Designing a nanobody against a helix-turn-helix protein

The target was a helix-turn-helix domain-containing protein from Gammaproteobacteria, possibly a single domain of the full protein.

Target sequence: MLTSQSTELATLKAEIAAQIAAQLGFNPETPPVNVDDKSAAAVLGVQKSTLSVWRSLGRYNLPYVKIGRSVKYRISDLAEFIANRTASNTGEAN

Its site was mostly helical, with adjoining loops, and the binder was a 124-residue nanobody.

Starting nanobody: QVQLQESGGGLVQAGGSLRLSCAASGRTDSIEYMGWFRQAPGKEREFVAAINWSSGRTYDADSVKGRFAISRDNAKNTVYLQMNSLKPEDTAVYYCAAELKSPLQSLPDEFKYWGQGTQVTVSS

Predicted starting complex, target first:
């Protein structure tokens, strides 16, 4: 079984994933696995070009998937990214 | 505190080449990255290429990989974008941008200084 802290983090990630789906107009019960980079940028509050810089320069370790010429982000990975920063107290340059 | 001036844009036929230049002035010793972005009418701004100022390491967007090359001349505080095998879809305003070294805790690193842009038009 997961620890209490792991369970809390998993719950937070699931909540954020549902919020992302709702923000993007999807049914949170059946969201798509992936969203495009424009949607991911909107979710994170950055420009699409900012995500392209992060991918090209290797910043912040936000996972993405290339499908042909398209770049996609998993909603679960976006949720994890946000969840980790929501609780941050030492995750940034101290 | 950094000023950027692009040049070298213009009209070119498909398959042709152009070289863009961007001269930096002001507090250029604080630059960490120089880069190129572009924006076509009705589209969002797109990352094209960047160069780490101290190491010379380059980064290219997939859409231009193999066709465009960023380079620098440190003595002139200038970056270049060599654009080869140009296509009509490369038509855009091209912007030079600079990202400064982050000496303190800050929000995500990003390009904060921008030139006015230079038009590149690729005709068929």
């Amino acid at each position: 079984m997961l620890t209490s802290q792991s369970t809390e983090l998993a719950t937070l990630k699931a909540e954020i994933a549902a919020q992302i789906a709702a923000q993007l107009g999807f049914n949170p019960e059946t969201p798509p696995v992936n969203v495009d980079d424009k949607s991911a940028a909107a979710v994170l509050g950055v420009q699409k070009s900012t995500l392209s810089v992060w991918r090209s320069l290797g910043r912040y370790n936000l996972p993405y998937v290339k499908i042909g010429r398209s770049v996609k982000y998993r909603i679960s990975d976006l949720a994890e990214f946000i969840a980790n920063r929501t609780a941050s107290n030492t995750g940034e340059a101290n | 505190q950094v000023q950027l001036q692009e040049s070298g844009g213009g009209l070119v036929q498909a398959g042709g080449s152009l070289r863009l230049s961007c001269a930096a002035s002001g507090r250029t010793d604080s630059i960490e990255y120089m880069g190129w972005f572009r924006q076509a009418p009705g589209k969002e701004r797109e990352f094209v290429a960047a160069i780490n100022w101290s190491s010379g390491r380059t980064y290219d967007a997939d859409s231009v990989k193999g066709r465009f090359a960023i380079s620098r001349d440190n003595a002139k505080n200038t970056v270049y974008l060599q654009m080869n095998s140009l296509k009509p879809e490369d038509t855009a305003v091209y912007y030079c941008a600079a990202e400064l070294k982050s000496p303190l805790q800050s929000l995500p690193d990003e390009f904060k200084y921008w030139g006015q842009g230079t038009q590149v038009t690729v005709s068929s």

Numbering runs sequentially along each chain, without an antibody scheme. At the outset, binder Y33, F37, F47, Y59, P108 and F111 lay against the target helix bearing S49, S52, V53, W54, S56 and L57. Around them, binder E44, D62 and E99 formed salt bridges with target K38, K66 and R59, respectively. Binder R45 hydrogen-bonded to target Q47, and the backbone of binder D109 to target Y60.

All structures and effects described here were computed, not measured by experiment. Each step was made on, and compared with, the best design so far, called the current lead.

1. With P108E in CDR3, the modelled complex seemed more tightly bound than the starting one. The proline had rested on target W54, whereas the glutamate made no steady contact, so the contacts did not explain the gain. Proline restricts the backbone, and removing it may have let the loop settle differently. The substitution was carried forward.

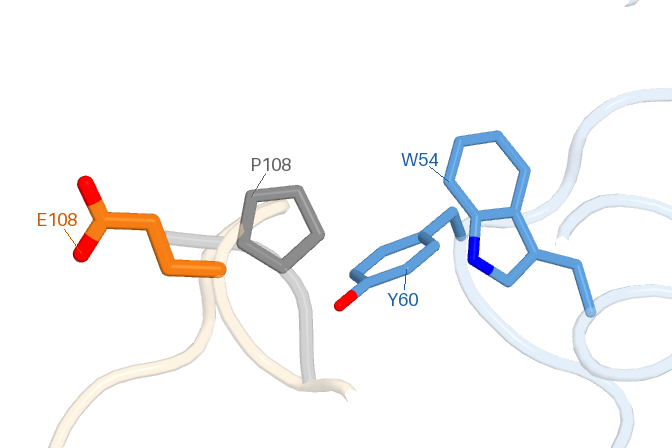
P108E is shown near target W54 and Y60, with the old side chain gray, the new one orange and target residues blue. Dashes in these pictures mark polar contacts in a single prediction; the text goes by what most predictions agree on, which may be fewer bonds.

2. L104R in CDR3 was expected to improve binding. The leucine had no stable partner on the target, and the arginine only grazed target Y60. Arginine can lie against aromatic rings and tolerates solvent better than leucine, although so faint a contact left the cause uncertain. This variant became the current lead.

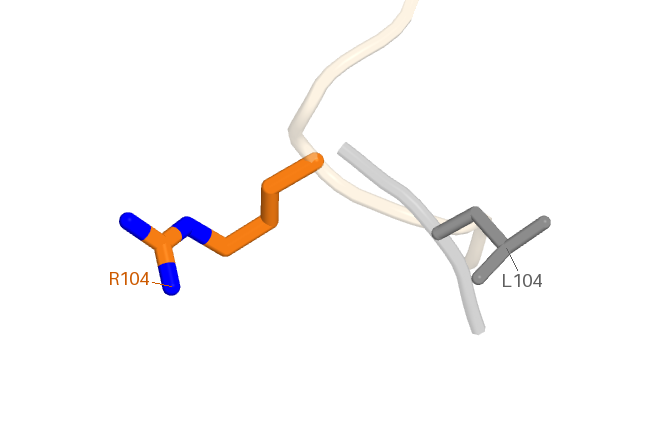
L104R is shown with the old binder laid onto the new pose and no target residue close enough to draw.

3. According to the prediction, the variant with D109K and E110Y in CDR3 bound the target far worse than the current lead. Neither acidic residue had a steady target contact in that lead, and the variant could not be placed reliably. Losing two negative charges and adding a positive one may have suited this lysine- and arginine-bearing site poorly, but neither substitution could be blamed individually. Both were dropped.

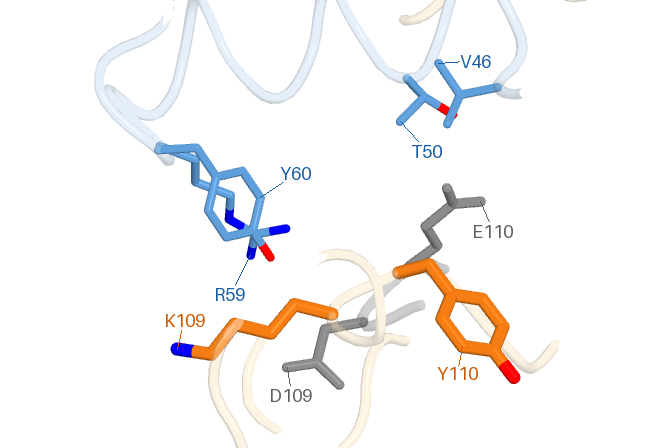
D109K and E110Y are shown with target V46, T50, R59 and Y60.

4. The predicted affinity conferred by A50M in CDR2 and L107W in CDR3 exceeded that of the current lead. Binder A50 had scarcely reached target L57, while the longer methionine packed against target V53 and L57. Binder L107 had touched target W54, F81 and R85. Tryptophan kept those partners, added target Y60 and I82, and hydrogen-bonded to the backbone of target L44. Elsewhere, binder D109 gained contacts with target V46 and Q47, binder E44 packed against target K38, and binder F47 left target S56. Both larger side chains plausibly covered more nonpolar surface, although this step could not apportion the credit. Both were kept.

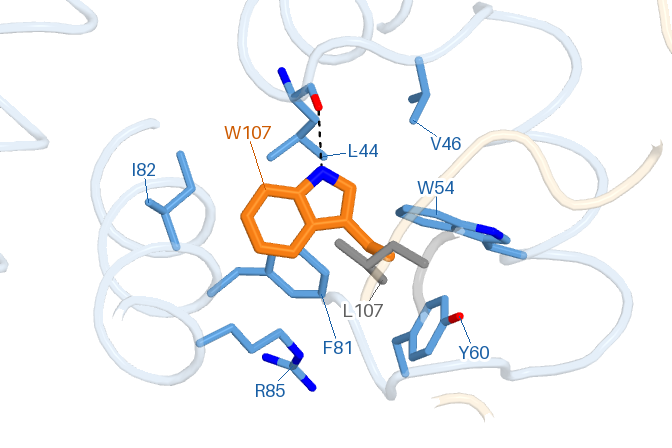
L107W is shown among target L44, V46, W54, Y60, F81, I82 and R85.

5. Y33R in CDR1 made predicted binding much weaker. The tyrosine had lain against target L57, but the arginine found no lasting partner and the pose shifted. Binder M50 also lost target L57, while binder E44 traded its salt bridge with target K38 for one with K48 and approached the like-charged target D37. A new backbone hydrogen bond from binder F47 to target S52 apparently did not compensate. The ring probably helped seat the nanobody, and it was retained.

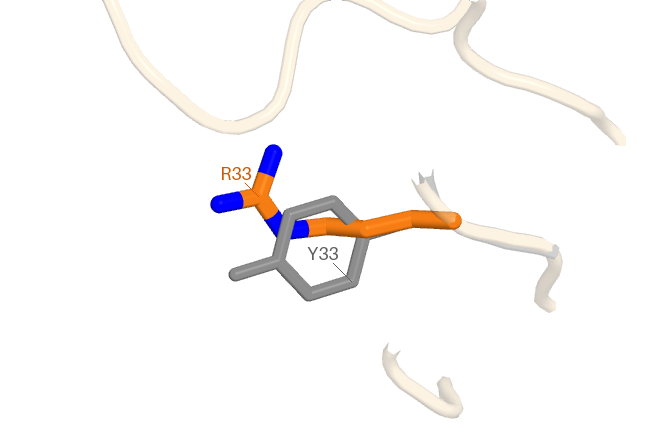
Y33R is shown with the old binder laid onto the new pose and no target residue within drawing range.

6. For the Y59T variant, altered in CDR2, computed affinity fell relative to the current lead. The tyrosine had covered target S56 and L57, whereas threonine merely brushed S56. Binder W107 also exchanged its packing against target Y60 for L44. Threonine was probably too short to cover this part of the helix, and the lead was unchanged.

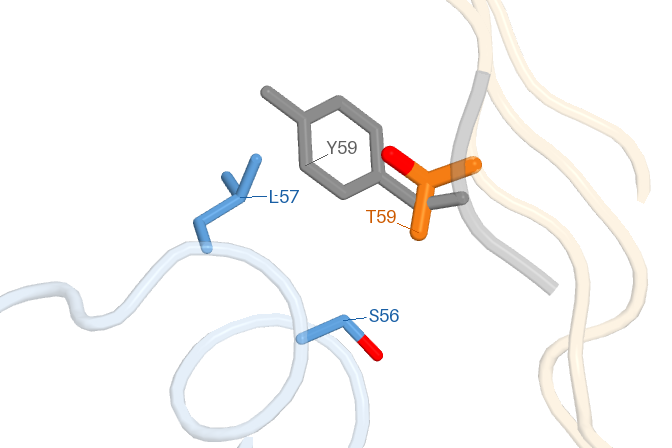
Y59T is shown beside target S56 and L57.

7. With D109F in CDR3, the modelled complex seemed far more loosely bound. In the current lead, the aspartate sat against target V46 and Q47 and hydrogen-bonded to target T50 and the Q47 backbone. The variant gave no trustworthy pose. A phenylalanine side chain is bulkier and cannot make those hydrogen bonds, which may explain the loss. It was discarded.

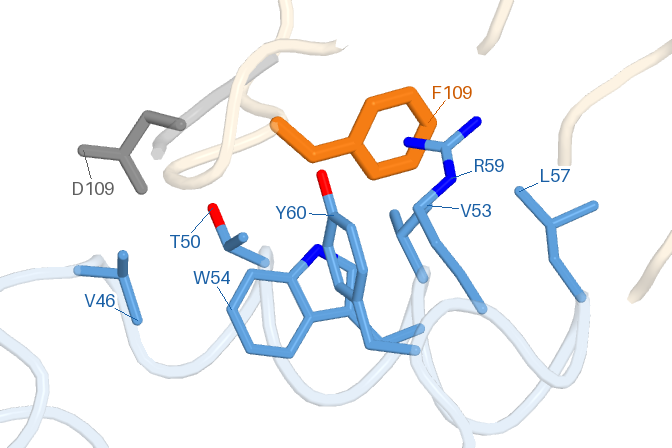
D109F is laid onto the earlier design's pose, with target V46, T50, V53, W54, L57, R59 and Y60.

8. E99D in CDR3 was expected to weaken binding greatly. Both acids formed a salt bridge with target R59, so that contact alone did not explain the result. Elsewhere, binder W107, D109 and E110 lost packing against target Y60, Q47 and W54, respectively, although binder R45, F47 and W107 gained other contacts. Holding the bridge with a shorter side chain may have pulled CDR3 out of its preferred arrangement. Glutamate stayed.

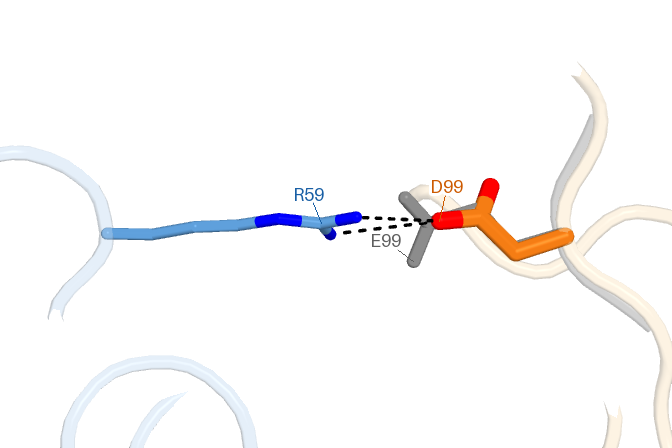
E99D is shown with target R59.

9. According to the prediction, the variant with D109N and F111Y in CDR3 bound much worse than the current lead. Binder D109 had hydrogen-bonded to target Q47 and T50, and binder F111 had rested on target V53. The variant's placement was too uncertain to read new contacts. Both substitutions looked conservative, one removing a charge and the other adding a hydroxyl, and their effects could not be separated here. Neither was kept.

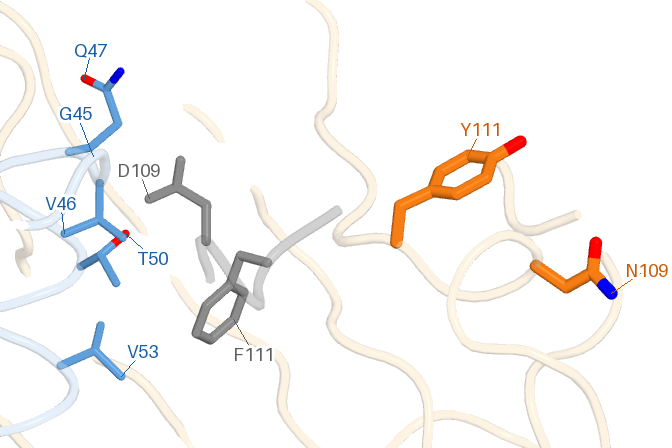
D109N and F111Y are laid onto the earlier design's pose, near target G45, V46, Q47, T50 and V53.

10. The computed affinity conferred by W107L, a return to the starting residue, trailed that of the current lead. Leucine touched target L44, W54, F81 and R85, but lost Y60, I82 and the hydrogen bond to the L44 backbone. Since binder M50 remained, this isolated a contribution from the tryptophan introduced in step 4, probably through its broad ring and its NH donor. Tryptophan was retained.

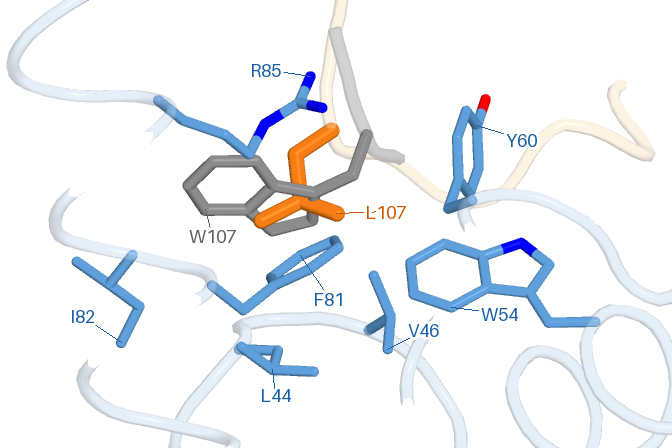
W107L is shown among target L44, V46, W54, Y60, F81, I82 and R85.

11. Together, the reversions W107L and E108P made predicted binding much weaker. Binder W107 had spanned the patch around target W54 and F81, while binder E108 had only skimmed target V46, T50 and W54. No dependable pose emerged for the variant. The loss was larger than with W107L alone, suggesting, as step 1 did, that proline constrained the loop unfavorably. The pair was rejected.

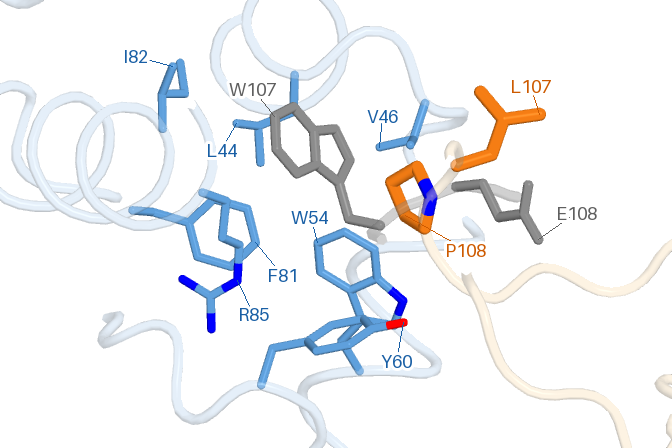
W107L and E108P are laid onto the earlier design's pose, with target L44, V46, W54, Y60, F81, I82 and R85.

12. For the F111Y variant, predicted affinity fell sharply relative to the current lead. Phenylalanine had packed against target V53, and with tyrosine the nanobody could not be positioned confidently. The added hydroxyl may have been crowded or buried without a partner. This substitution alone could account for a loss like that in step 9, leaving the effect of D109N unknown. Phenylalanine stayed.

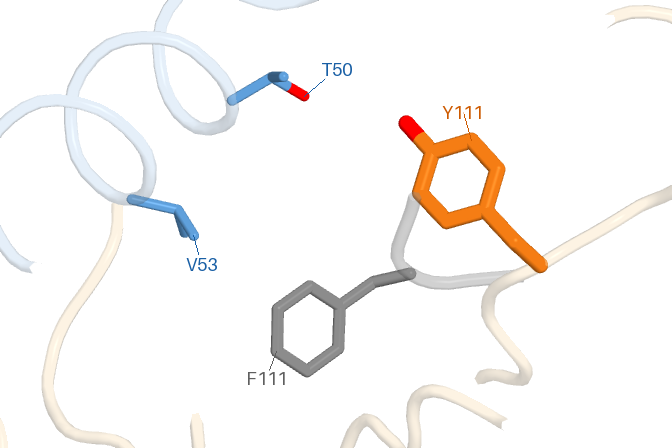
F111Y is laid onto the earlier design's pose, beside target T50 and V53.

13. With M50K in CDR2 and D109F in CDR3, the modelled complex seemed much more loosely bound. The methionine had covered target V53 and L57, and the aspartate had hydrogen-bonded to target Q47 and T50. The variant had no reliable placement. Lysine would bring a charge to a nonpolar patch, but D109F had already caused a large loss alone, so little could be concluded about M50K. Both were dropped.

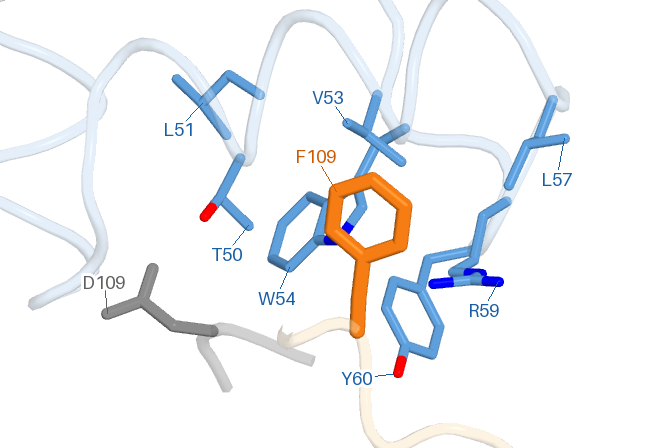
D109F is laid onto the earlier design's pose, with target T50, L51, V53, W54, L57, R59 and Y60.

14. E99Q and R104E, both in CDR3, were expected to weaken binding severely. Glutamine reduced the salt bridge with target R59 to a hydrogen bond. Binder R104 had lain against target R59 and Y60 despite the like charge of R59, yet the oppositely charged glutamate made no steady contact. Binder W107 also lost its hydrogen bond to target L44, and binder E110 its packing against target W54. Either substitution could have been responsible, and neither was carried forward.

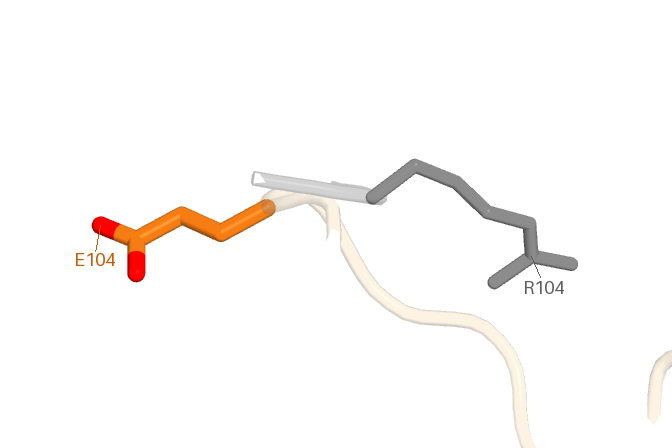
R104E is shown with the old binder laid onto the new pose and no target residue near enough to appear.

15. According to the prediction, the variant with R57N in CDR2 and W107L in CDR3 bound worse than the current lead. Binder position 57 had no steady target contact with either side chain. Leucine at 107 kept only target F81 and R85, and binder E110 lost its packing against target W54. The outcome resembled step 10, so removing the tryptophan was probably sufficient to explain it. The lead was unchanged.

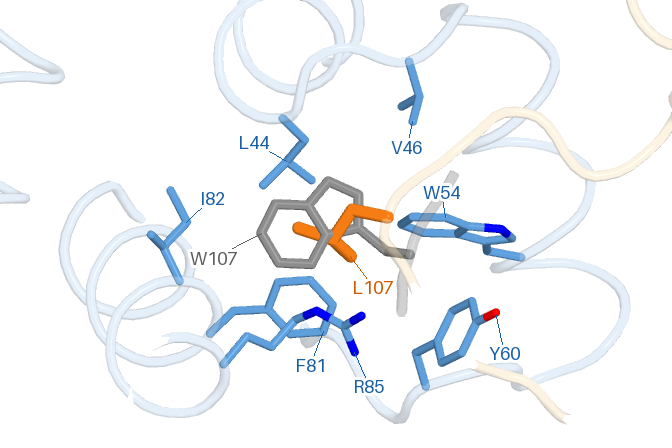
W107L is shown with target L44, V46, W54, Y60, F81, I82 and R85.

16. The predicted affinity conferred by Y33G in CDR1 trailed far behind that of the current lead. Glycine removed the side chain that had met target L57, and no convincing pose was found. It may also have loosened the loop, but the similar outcome with arginine pointed to the missing ring as the common cause. Tyrosine was kept.

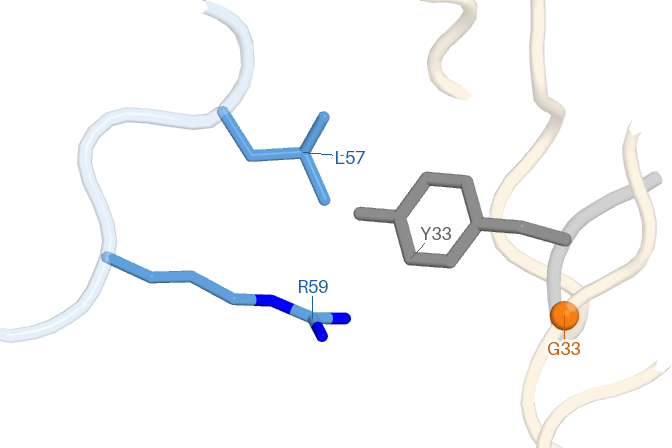
Y33G is shown near target L57 and R59.

The best design overall came from step 4 and carried A50M, L104R, L107W and P108E. It was predicted to bind far better than the starting nanobody, with moderate confidence in the modelled interface.

Final nanobody: QVQLQESGGGLVQAGGSLRLSCAASGRTDSIEYMGWFRQAPGKEREFVAMINWSSGRTYDADSVKGRFAISRDNAKNTVYLQMNSLKPEDTAVYYCAAELKSPRQSWEDEFKYWGQGTQVTVSS

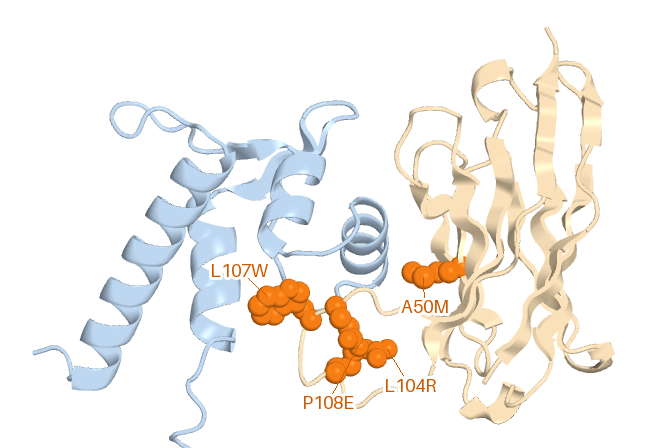
The whole final complex is shown with the target pale blue, the binder pale orange and side chains that differ from the start as orange spheres.

The predictions favored a binder that covered target V53 and L57 with aromatic or nonpolar side chains, supplied by binder Y33, F37, F47, M50, Y59 and F111, although the value of M50 was never isolated. They also favored tryptophan at binder 107, spanning target W54, Y60, F81, I82 and R85 while hydrogen-bonding to the L44 backbone.

Among polar positions, the favored design had binder D109 hydrogen-bonded to target Q47 and T50, binder R104 against target R59 and Y60, and binder E99 and E110 paired with target R59. E110 also hydrogen-bonded to target W54 and Y60. Binder E44 and D62 kept their salt bridges to target lysines but were never varied.

On the binder, the predictions argued against removing the rings at 33 and 59, shortening the acid at 99, or placing leucine at 107, proline at 108, phenylalanine at 109 or tyrosine at 111.